Biochemist: The target is HmoA, a heme-degrading monooxygenase from Actinomycetes, and the site spans a helix, neighbouring strands and loops. The binder is a nanobody, numbered sequentially along its chain.

Target: MTTPYWTRPEPPYYVTVFTITPSGVDPDGYAAMNDRMIELAEQQPGYLGRESTLLADGSDLTVIYYTDAESIRAWQQHPEHLEAQRLGREKWLARYRVEIARVERAYEFTASEQPGSG

Starting binder: QVQLVESGGGLVQPGGSLRLSCAASGFTFSGAQMYWVRQPPGKGLEWVSGIFNNPTNFIYADSVEGRFTIIRDNDKKMVYLQMTSLKTEDTAVYYCAKGYFIGGRLRIQYEGQGTQVTVSS

Co-folded model of the target and the binder:
């Protein structure tokens, strides 16, 4: 696995976890709306970042990071985001799940660059 | 209107150093994820490094980790790529880009015209 990892902020922070299965309908329109949604989301106060990967069944798994719950609520209420959600349910998305969580604690480990040299 | 203008490329010997600059305008720079991508001779684009709106959040491709450093200056709307220990394999046109990862791949929203880096004896 060679996926790069973003450096995380110190907890607490918030995440939204999206699991999204596109319908395959209107892929160009879907891509254009995604570009617009990313542009708007990056402007929202409290937006920290996102990471994304493809699951084995072709679904998109995306984690989006926020400083606080209010930032998530503000984005959920954004008029252009609400319209994107409506169009997604109407044509672009076959299935999705959204989970919202507060990260209370985090830790990490990175192996030594000299394993087994001793 | 979005503009990304790269500069700082040139000819350098293996082991040398260069610093690339990217001047950005026409979008909310402080919120954007910014990337360096490159196109080696005869090959497709490959991403090199990315930096998030929080300047302490960054990523590097395995091939450049430990040698390249990405830096952003939100006040000046600049992104830099400090390159050291350059190798002939680093020869490419380097592009500054605004984009994001989706489905495990980088989608480029905007990119500049590029700056040539040539690493040669």

Structural biologist: Every structure and binding outcome here is computed, not measured. All mutations are in the binder, and each variant is compared with the best design so far, the reference.

Biochemist: Alanine 32 to serine changes a residue that grazes target Glu42. Does it match, exceed or fall short of the reference?

Structural biologist: Predicted binding falls short. No reliable pose emerges, and so faint a contact doesn't explain why.

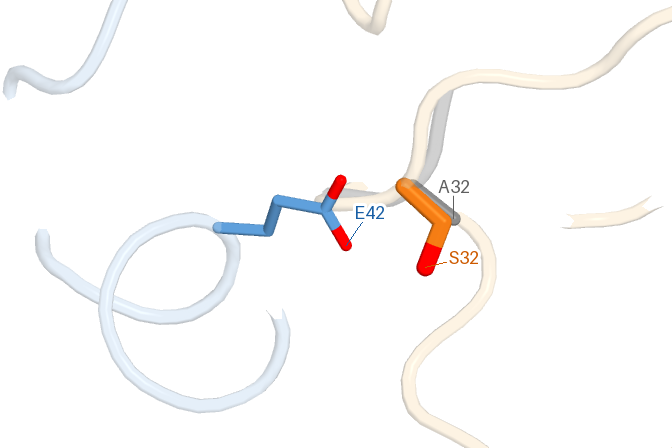
Alanine 32 to serine, overlaid on the reference pose near Glu42, with the old side chain gray, the new orange and target residues blue. Throughout, dashed lines are the polar contacts of just the one model drawn; a bond that most other predictions lack is treated as absent in the text.

Biochemist: Tyr100 packs against target Asp35 and Ile38, and hydrogen-bonds to that aspartate's side chain and backbone. Does tyrosine 100 to alanine gain binding?

Structural biologist: No, the predicted loss is large, with no dependable pose. A methyl group presumably replaces neither the ring's packing nor its hydroxyl.

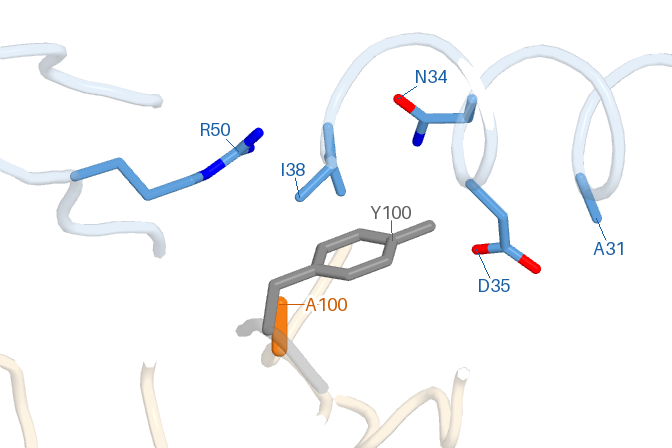
Tyrosine 100 to alanine, near target Asp35 and Ile38.

Biochemist: How does tyrosine 100 to leucine affect recognition alongside isoleucine 102 to leucine? Ile102 brushes target Asn34, Arg50, Ser52 and Asp60.

Structural biologist: Predicted recognition suffers, and placement is uncertain. Leu100 may preserve some packing without tyrosine's hydrogen bonding, but the two effects aren't separated.

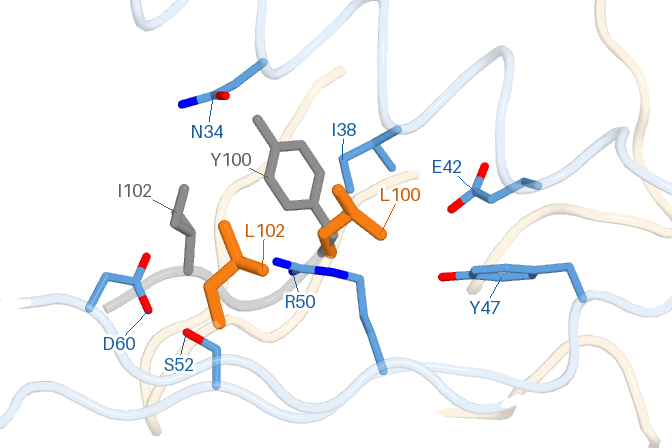
Tyrosine 100 and isoleucine 102 to leucine, overlaid near target Asn34, Ile38 and Asp60.

Biochemist: The binder's Tyr35 just reaches target Trp6. Is tyrosine 35 to histidine likely to hurt?

Structural biologist: Yes, it is predicted to hurt. Without a trustworthy pose, the contacts leave the cause open.

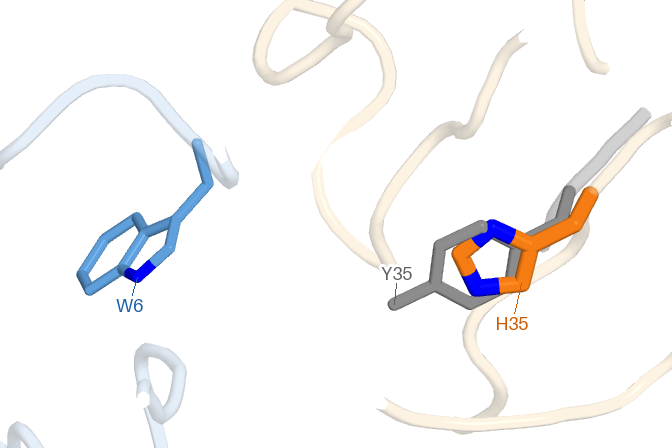
Tyrosine 35 to histidine, beside target Trp6.

Biochemist: What would you expect from threonine 56 to histidine, asparagine 57 to serine and tyrosine 100 to arginine? Thr56 skims target Thr7, while Asn57 rests against target Trp6 and Thr7.

Structural biologist: Much weaker predicted binding, with no settled pose. Losing Tyr100 could suffice, though the others may contribute.

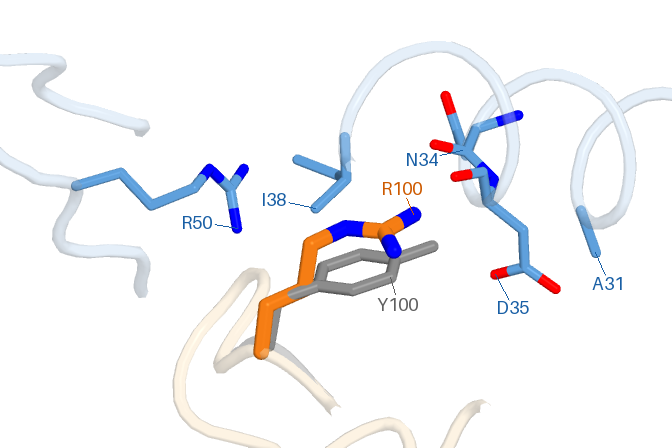
Tyrosine 100 to arginine, overlaid near target Asp35 and Ile38.

Biochemist: Phe52 lies against target Trp6, Tyr47, Leu48 and Gly49. How does phenylalanine 52 to tyrosine, with tyrosine 100 to arginine, compare with the reference?

Structural biologist: It falls far short in the prediction, and docking is uncertain. Arginine seems a poor substitute for the ring, despite target Asp35 nearby, but it isn't tested alone.

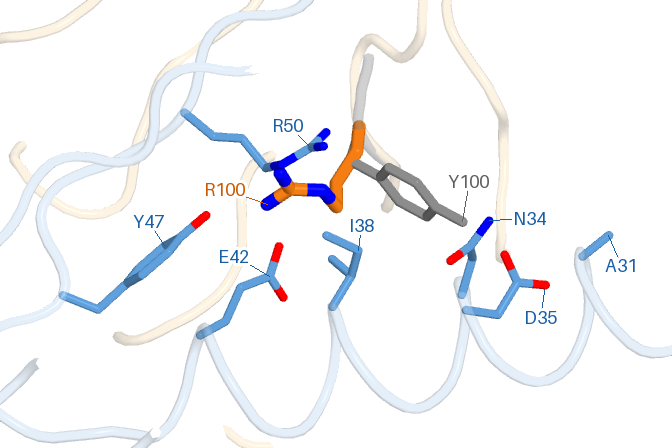
Tyrosine 100 to arginine, overlaid near target Asp35, Ile38 and Tyr47.

Biochemist: Do glutamine 33 to proline, phenylalanine 52 to leucine and tyrosine 110 to arginine together gain binding? Gln33 hydrogen-bonds to target Tyr47, and Tyr110 grazes target Glu39.

Structural biologist: No, computed binding drops sharply, leaving no credible pose. Proline might distort the backbone and leucine reduce packing, though neither can be singled out.

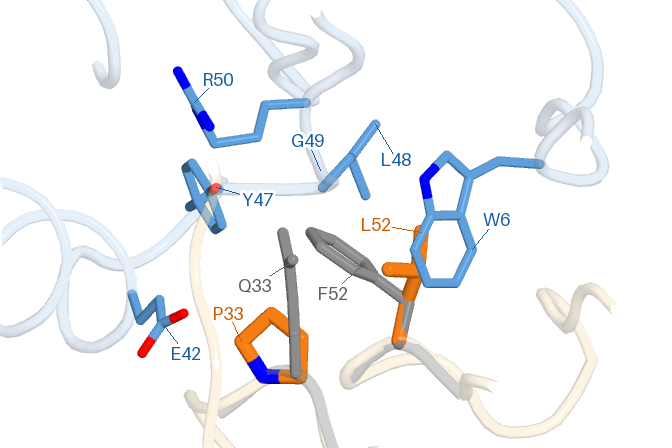
Phenylalanine 52 to leucine and glutamine 33 to proline, overlaid near target Trp6 and Tyr47.

Biochemist: Gly31 brushes target Glu42, and Arg107 forms a salt bridge with target Asp35. What happens to recognition with glycine 31 to phenylalanine, tyrosine 100 to arginine and arginine 107 to glycine?

Structural biologist: It suffers badly in the model, with no clear placement. Removing two partners of target Asp35 is a plausible cause.

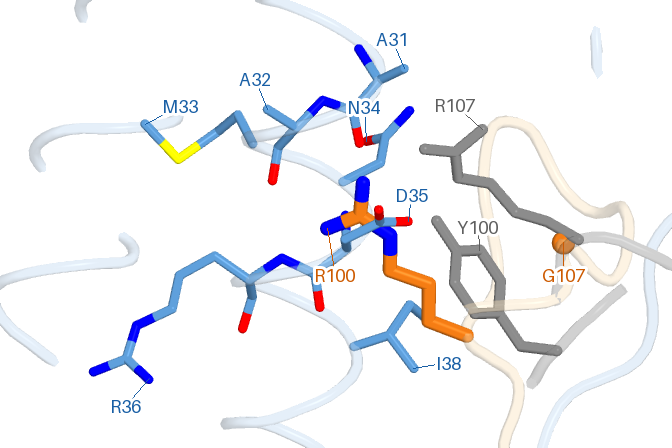
Tyrosine 100 to arginine and arginine 107 to glycine, overlaid around target Asp35.

Biochemist: Would glycine 31 to lysine, glycine 103 to arginine and glutamine 109 to methionine hurt? Gly103's backbone hydrogen-bonds to target Ser52 and Asp60, and Gln109 to target Asp35's backbone.

Structural biologist: No, they are predicted to help, and this becomes the reference. The pose shifts. Lys31 packs against target Glu42 and hydrogen-bonds to the target backbone at Gln44 and Tyr47. Arg103 forms a salt bridge with target Asp60, bonds to target Gly58's backbone and lies against target Pro22 and Leu54. Met109 covers target Asp35, Ile38 and Glu39.

Elsewhere, the binder's Gln33 and Asn53 gain hydrogen bonds to the target backbone, while its Thr28, Trp47 and Phe52 lose some packing. Longer side chains probably reach more of this acidic surface, but the credit belongs to the set.

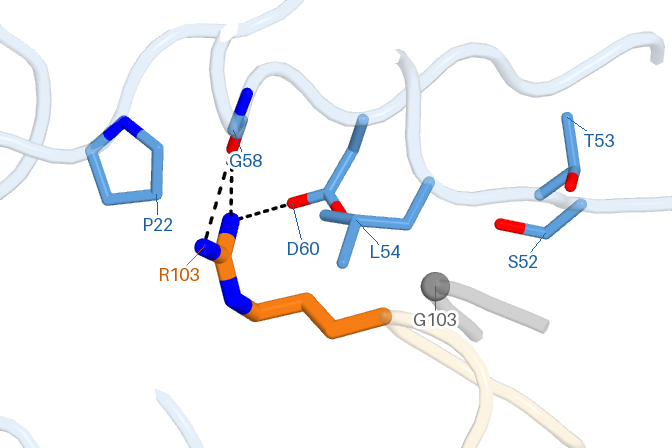
Glycine 103 to arginine, among target Pro22, Leu54, Gly58 and Asp60.

Biochemist: What should isoleucine 59 to proline, phenylalanine 101 to tyrosine and arginine 107 to tyrosine do? Ile59 now lacks a steady contact, Phe101's backbone bonds to target Arg50, and Arg107 pairs with target Asp35.

Structural biologist: They are expected to weaken binding greatly. No pose is convincing, but the lost charge pair is one suspect.

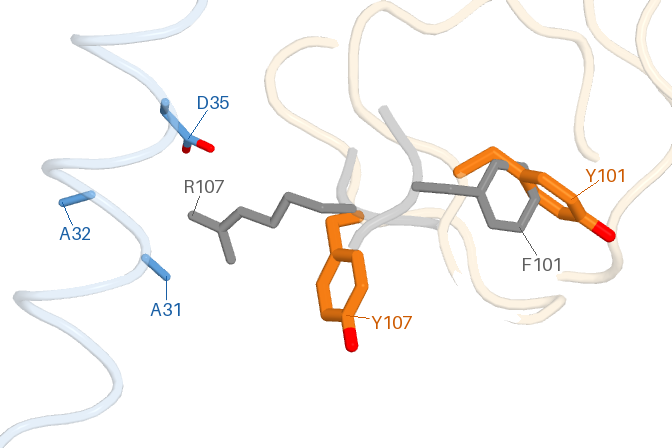
Arginine 107 and phenylalanine 101 to tyrosine, overlaid near target Ala31 and Asp35.

Biochemist: The binder's Ala32 still grazes target Glu42. Where does alanine 32 to lysine stand against the reference?

Structural biologist: Far short in predicted binding, without a reliable pose. Since serine also loses, this position may need something small and nonpolar, though the contacts don't establish that.

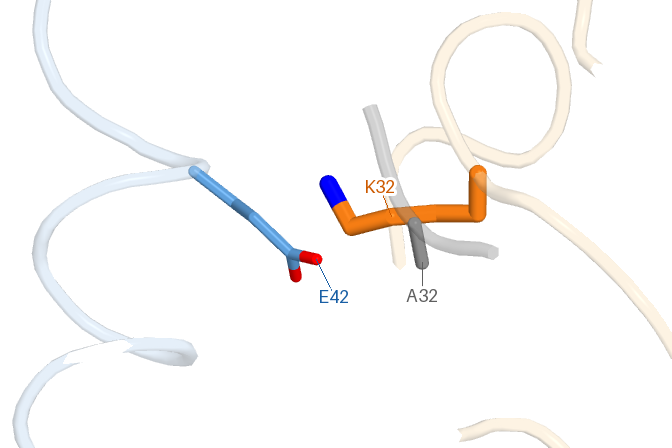
Alanine 32 to lysine, near target Glu42.

Biochemist: Is asparagine 54 to proline with asparagine 57 to arginine a gain-of-binding variant? Asn54 skims target Trp6 and Thr7. Asn57 packs against target Tyr5, Trp6 and Thr7, hydrogen-bonding to the last.

Structural biologist: Yes, it gains predicted binding, and both mutations join the reference. Arg57 keeps target Trp6 and adds a salt bridge to target Glu51, while Pro54 brushes target Leu48 and Gly49. Thr56 gains a backbone-to-backbone hydrogen bond with target Thr7, although the binder's Phe52, Arg103 and Tyr110 shed some packing. The charge pair may help, as may a loop stiffened by proline.

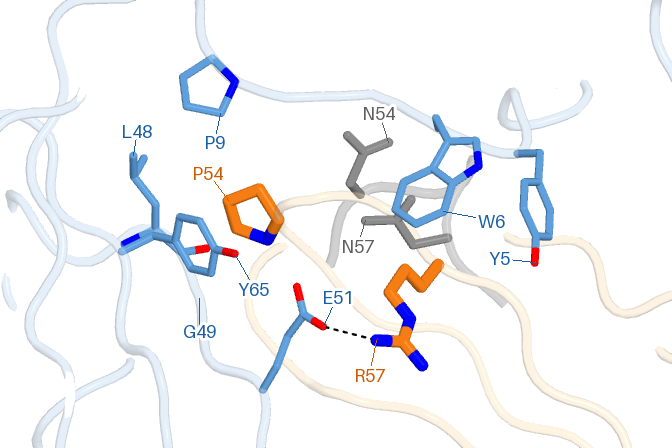
Asparagine 57 to arginine and asparagine 54 to proline, near target Trp6, Leu48 and Glu51, with the old binder overlaid on the new pose.

Biochemist: How does recognition respond when that arginine 57 goes to methionine, and phenylalanine 101 to tyrosine? Phe101 now only grazes target Ser52.

Structural biologist: Modelled recognition suffers greatly, and the pose is unresolved. Methionine cannot form the salt bridge to target Glu51, which may matter, but Tyr101 could also be responsible.

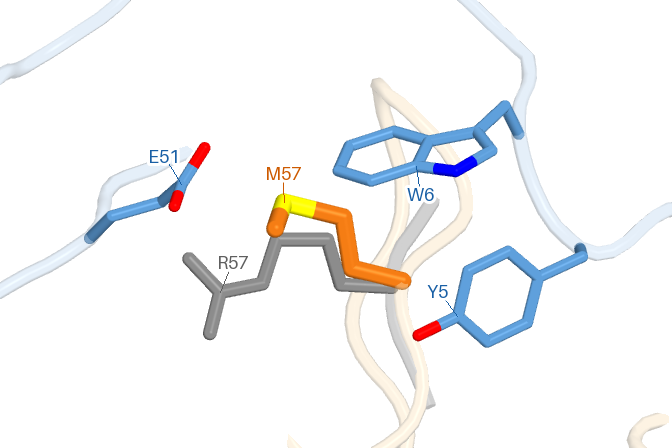
Arginine 57 to methionine, overlaid near target Trp6 and Glu51.

Biochemist: Is arginine 107 to tyrosine alone likely to hurt? Arg107 lies against target Ala31 and Asp35, keeping its salt bridge.

Structural biologist: Yes, the predicted damage is large, with no dependable pose. This isolates the mutation and suggests that a neutral ring cannot replace the positive charge facing target Asp35.

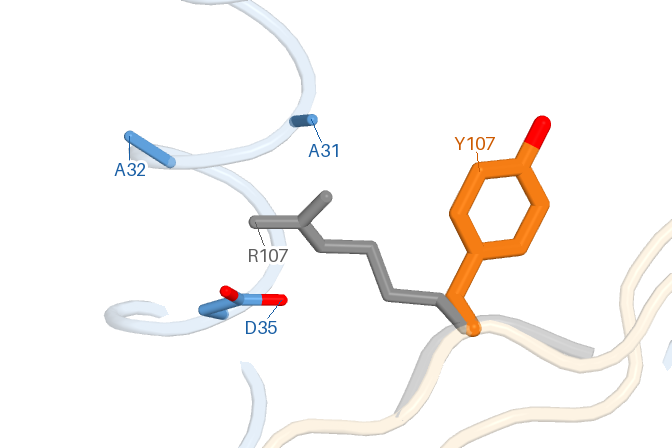
Arginine 107 to tyrosine, overlaid near target Ala31 and Asp35.

Biochemist: What would you expect from threonine 28 to histidine together with arginine 107 to tyrosine? Thr28 just reaches target Glu42.

Structural biologist: Much weaker computed binding, again without clear placement. Losing Arg107 probably suffices, so the histidine's own effect is unknown.

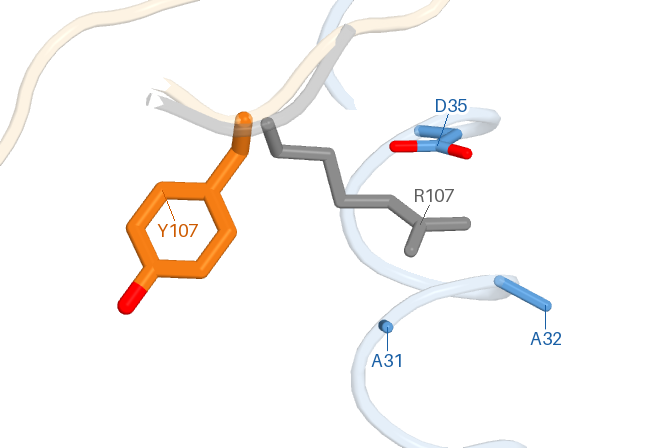
Arginine 107 to tyrosine, overlaid beside target Ala31, Ala32 and Asp35.

Biochemist: Ile102 now brushes target Asn34 and Asp60. Does isoleucine 102 to leucine match, exceed or fall short of the reference?

Structural biologist: It exceeds it in predicted binding and is kept. Leu102 settles against target Ala31, although Arg103's backbone loses its hydrogen bond to target Asp60. Leucine's different branching may fit the helix better. The earlier loss with two leucines therefore probably reflects replacing Tyr100, though the background differs.

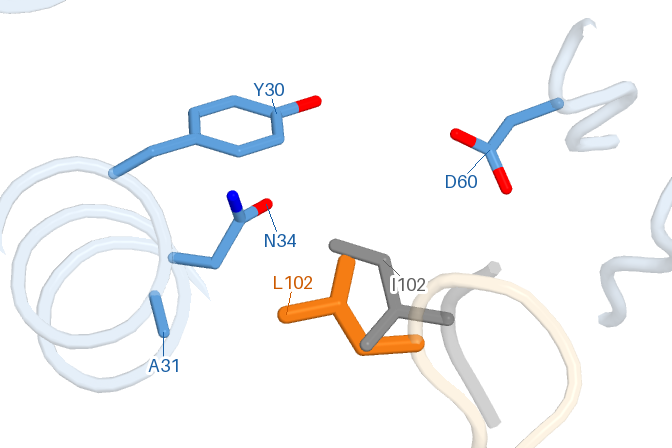
Isoleucine 102 to leucine, near target Tyr30, Ala31, Asn34 and Asp60.

Biochemist: Which design is best overall?

Structural biologist: The one carrying Lys31, Pro54, Arg57, Leu102, Arg103 and Met109. Its predicted binding is far better than the starting design's, with moderate confidence in the interface.

Final binder: QVQLVESGGGLVQPGGSLRLSCAASGFTFSKAQMYWVRQPPGKGLEWVSGIFNPPTRFIYADSVEGRFTIIRDNDKKMVYLQMTSLKTEDTAVYYCAKGYFLRGRLRIMYEGQGTQVTVSS

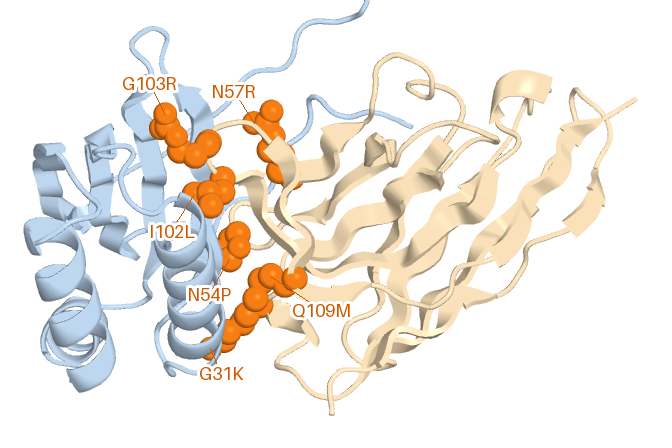
The final complex, with the target pale blue, the binder pale orange and mutated side chains as orange spheres.

Biochemist: What does this target want from a binder?

Structural biologist: The predictions favor gripping the target helix around Asp35, with tyrosine's ring and hydrogen bonds at binder position 100, arginine's charge at 107 and leucine's packing at 102. Single mutations support all three.

They also favor long, positive side chains facing target acids: Lys31 and Lys98 near target Glu42, Arg103 at target Asp60, and Arg57, although its bridge to target Glu51 isn't evident in the final model. Met109 and Pro54 add nonpolar packing. These choices are less certain, since Lys98 is never varied and the others arrive in groups.

The predictions argue against replacing the binder's Tyr100 or Arg107, putting serine or lysine at its position 32, or putting histidine at its position 35. A nearby target acid is not enough to make a positive residue fit.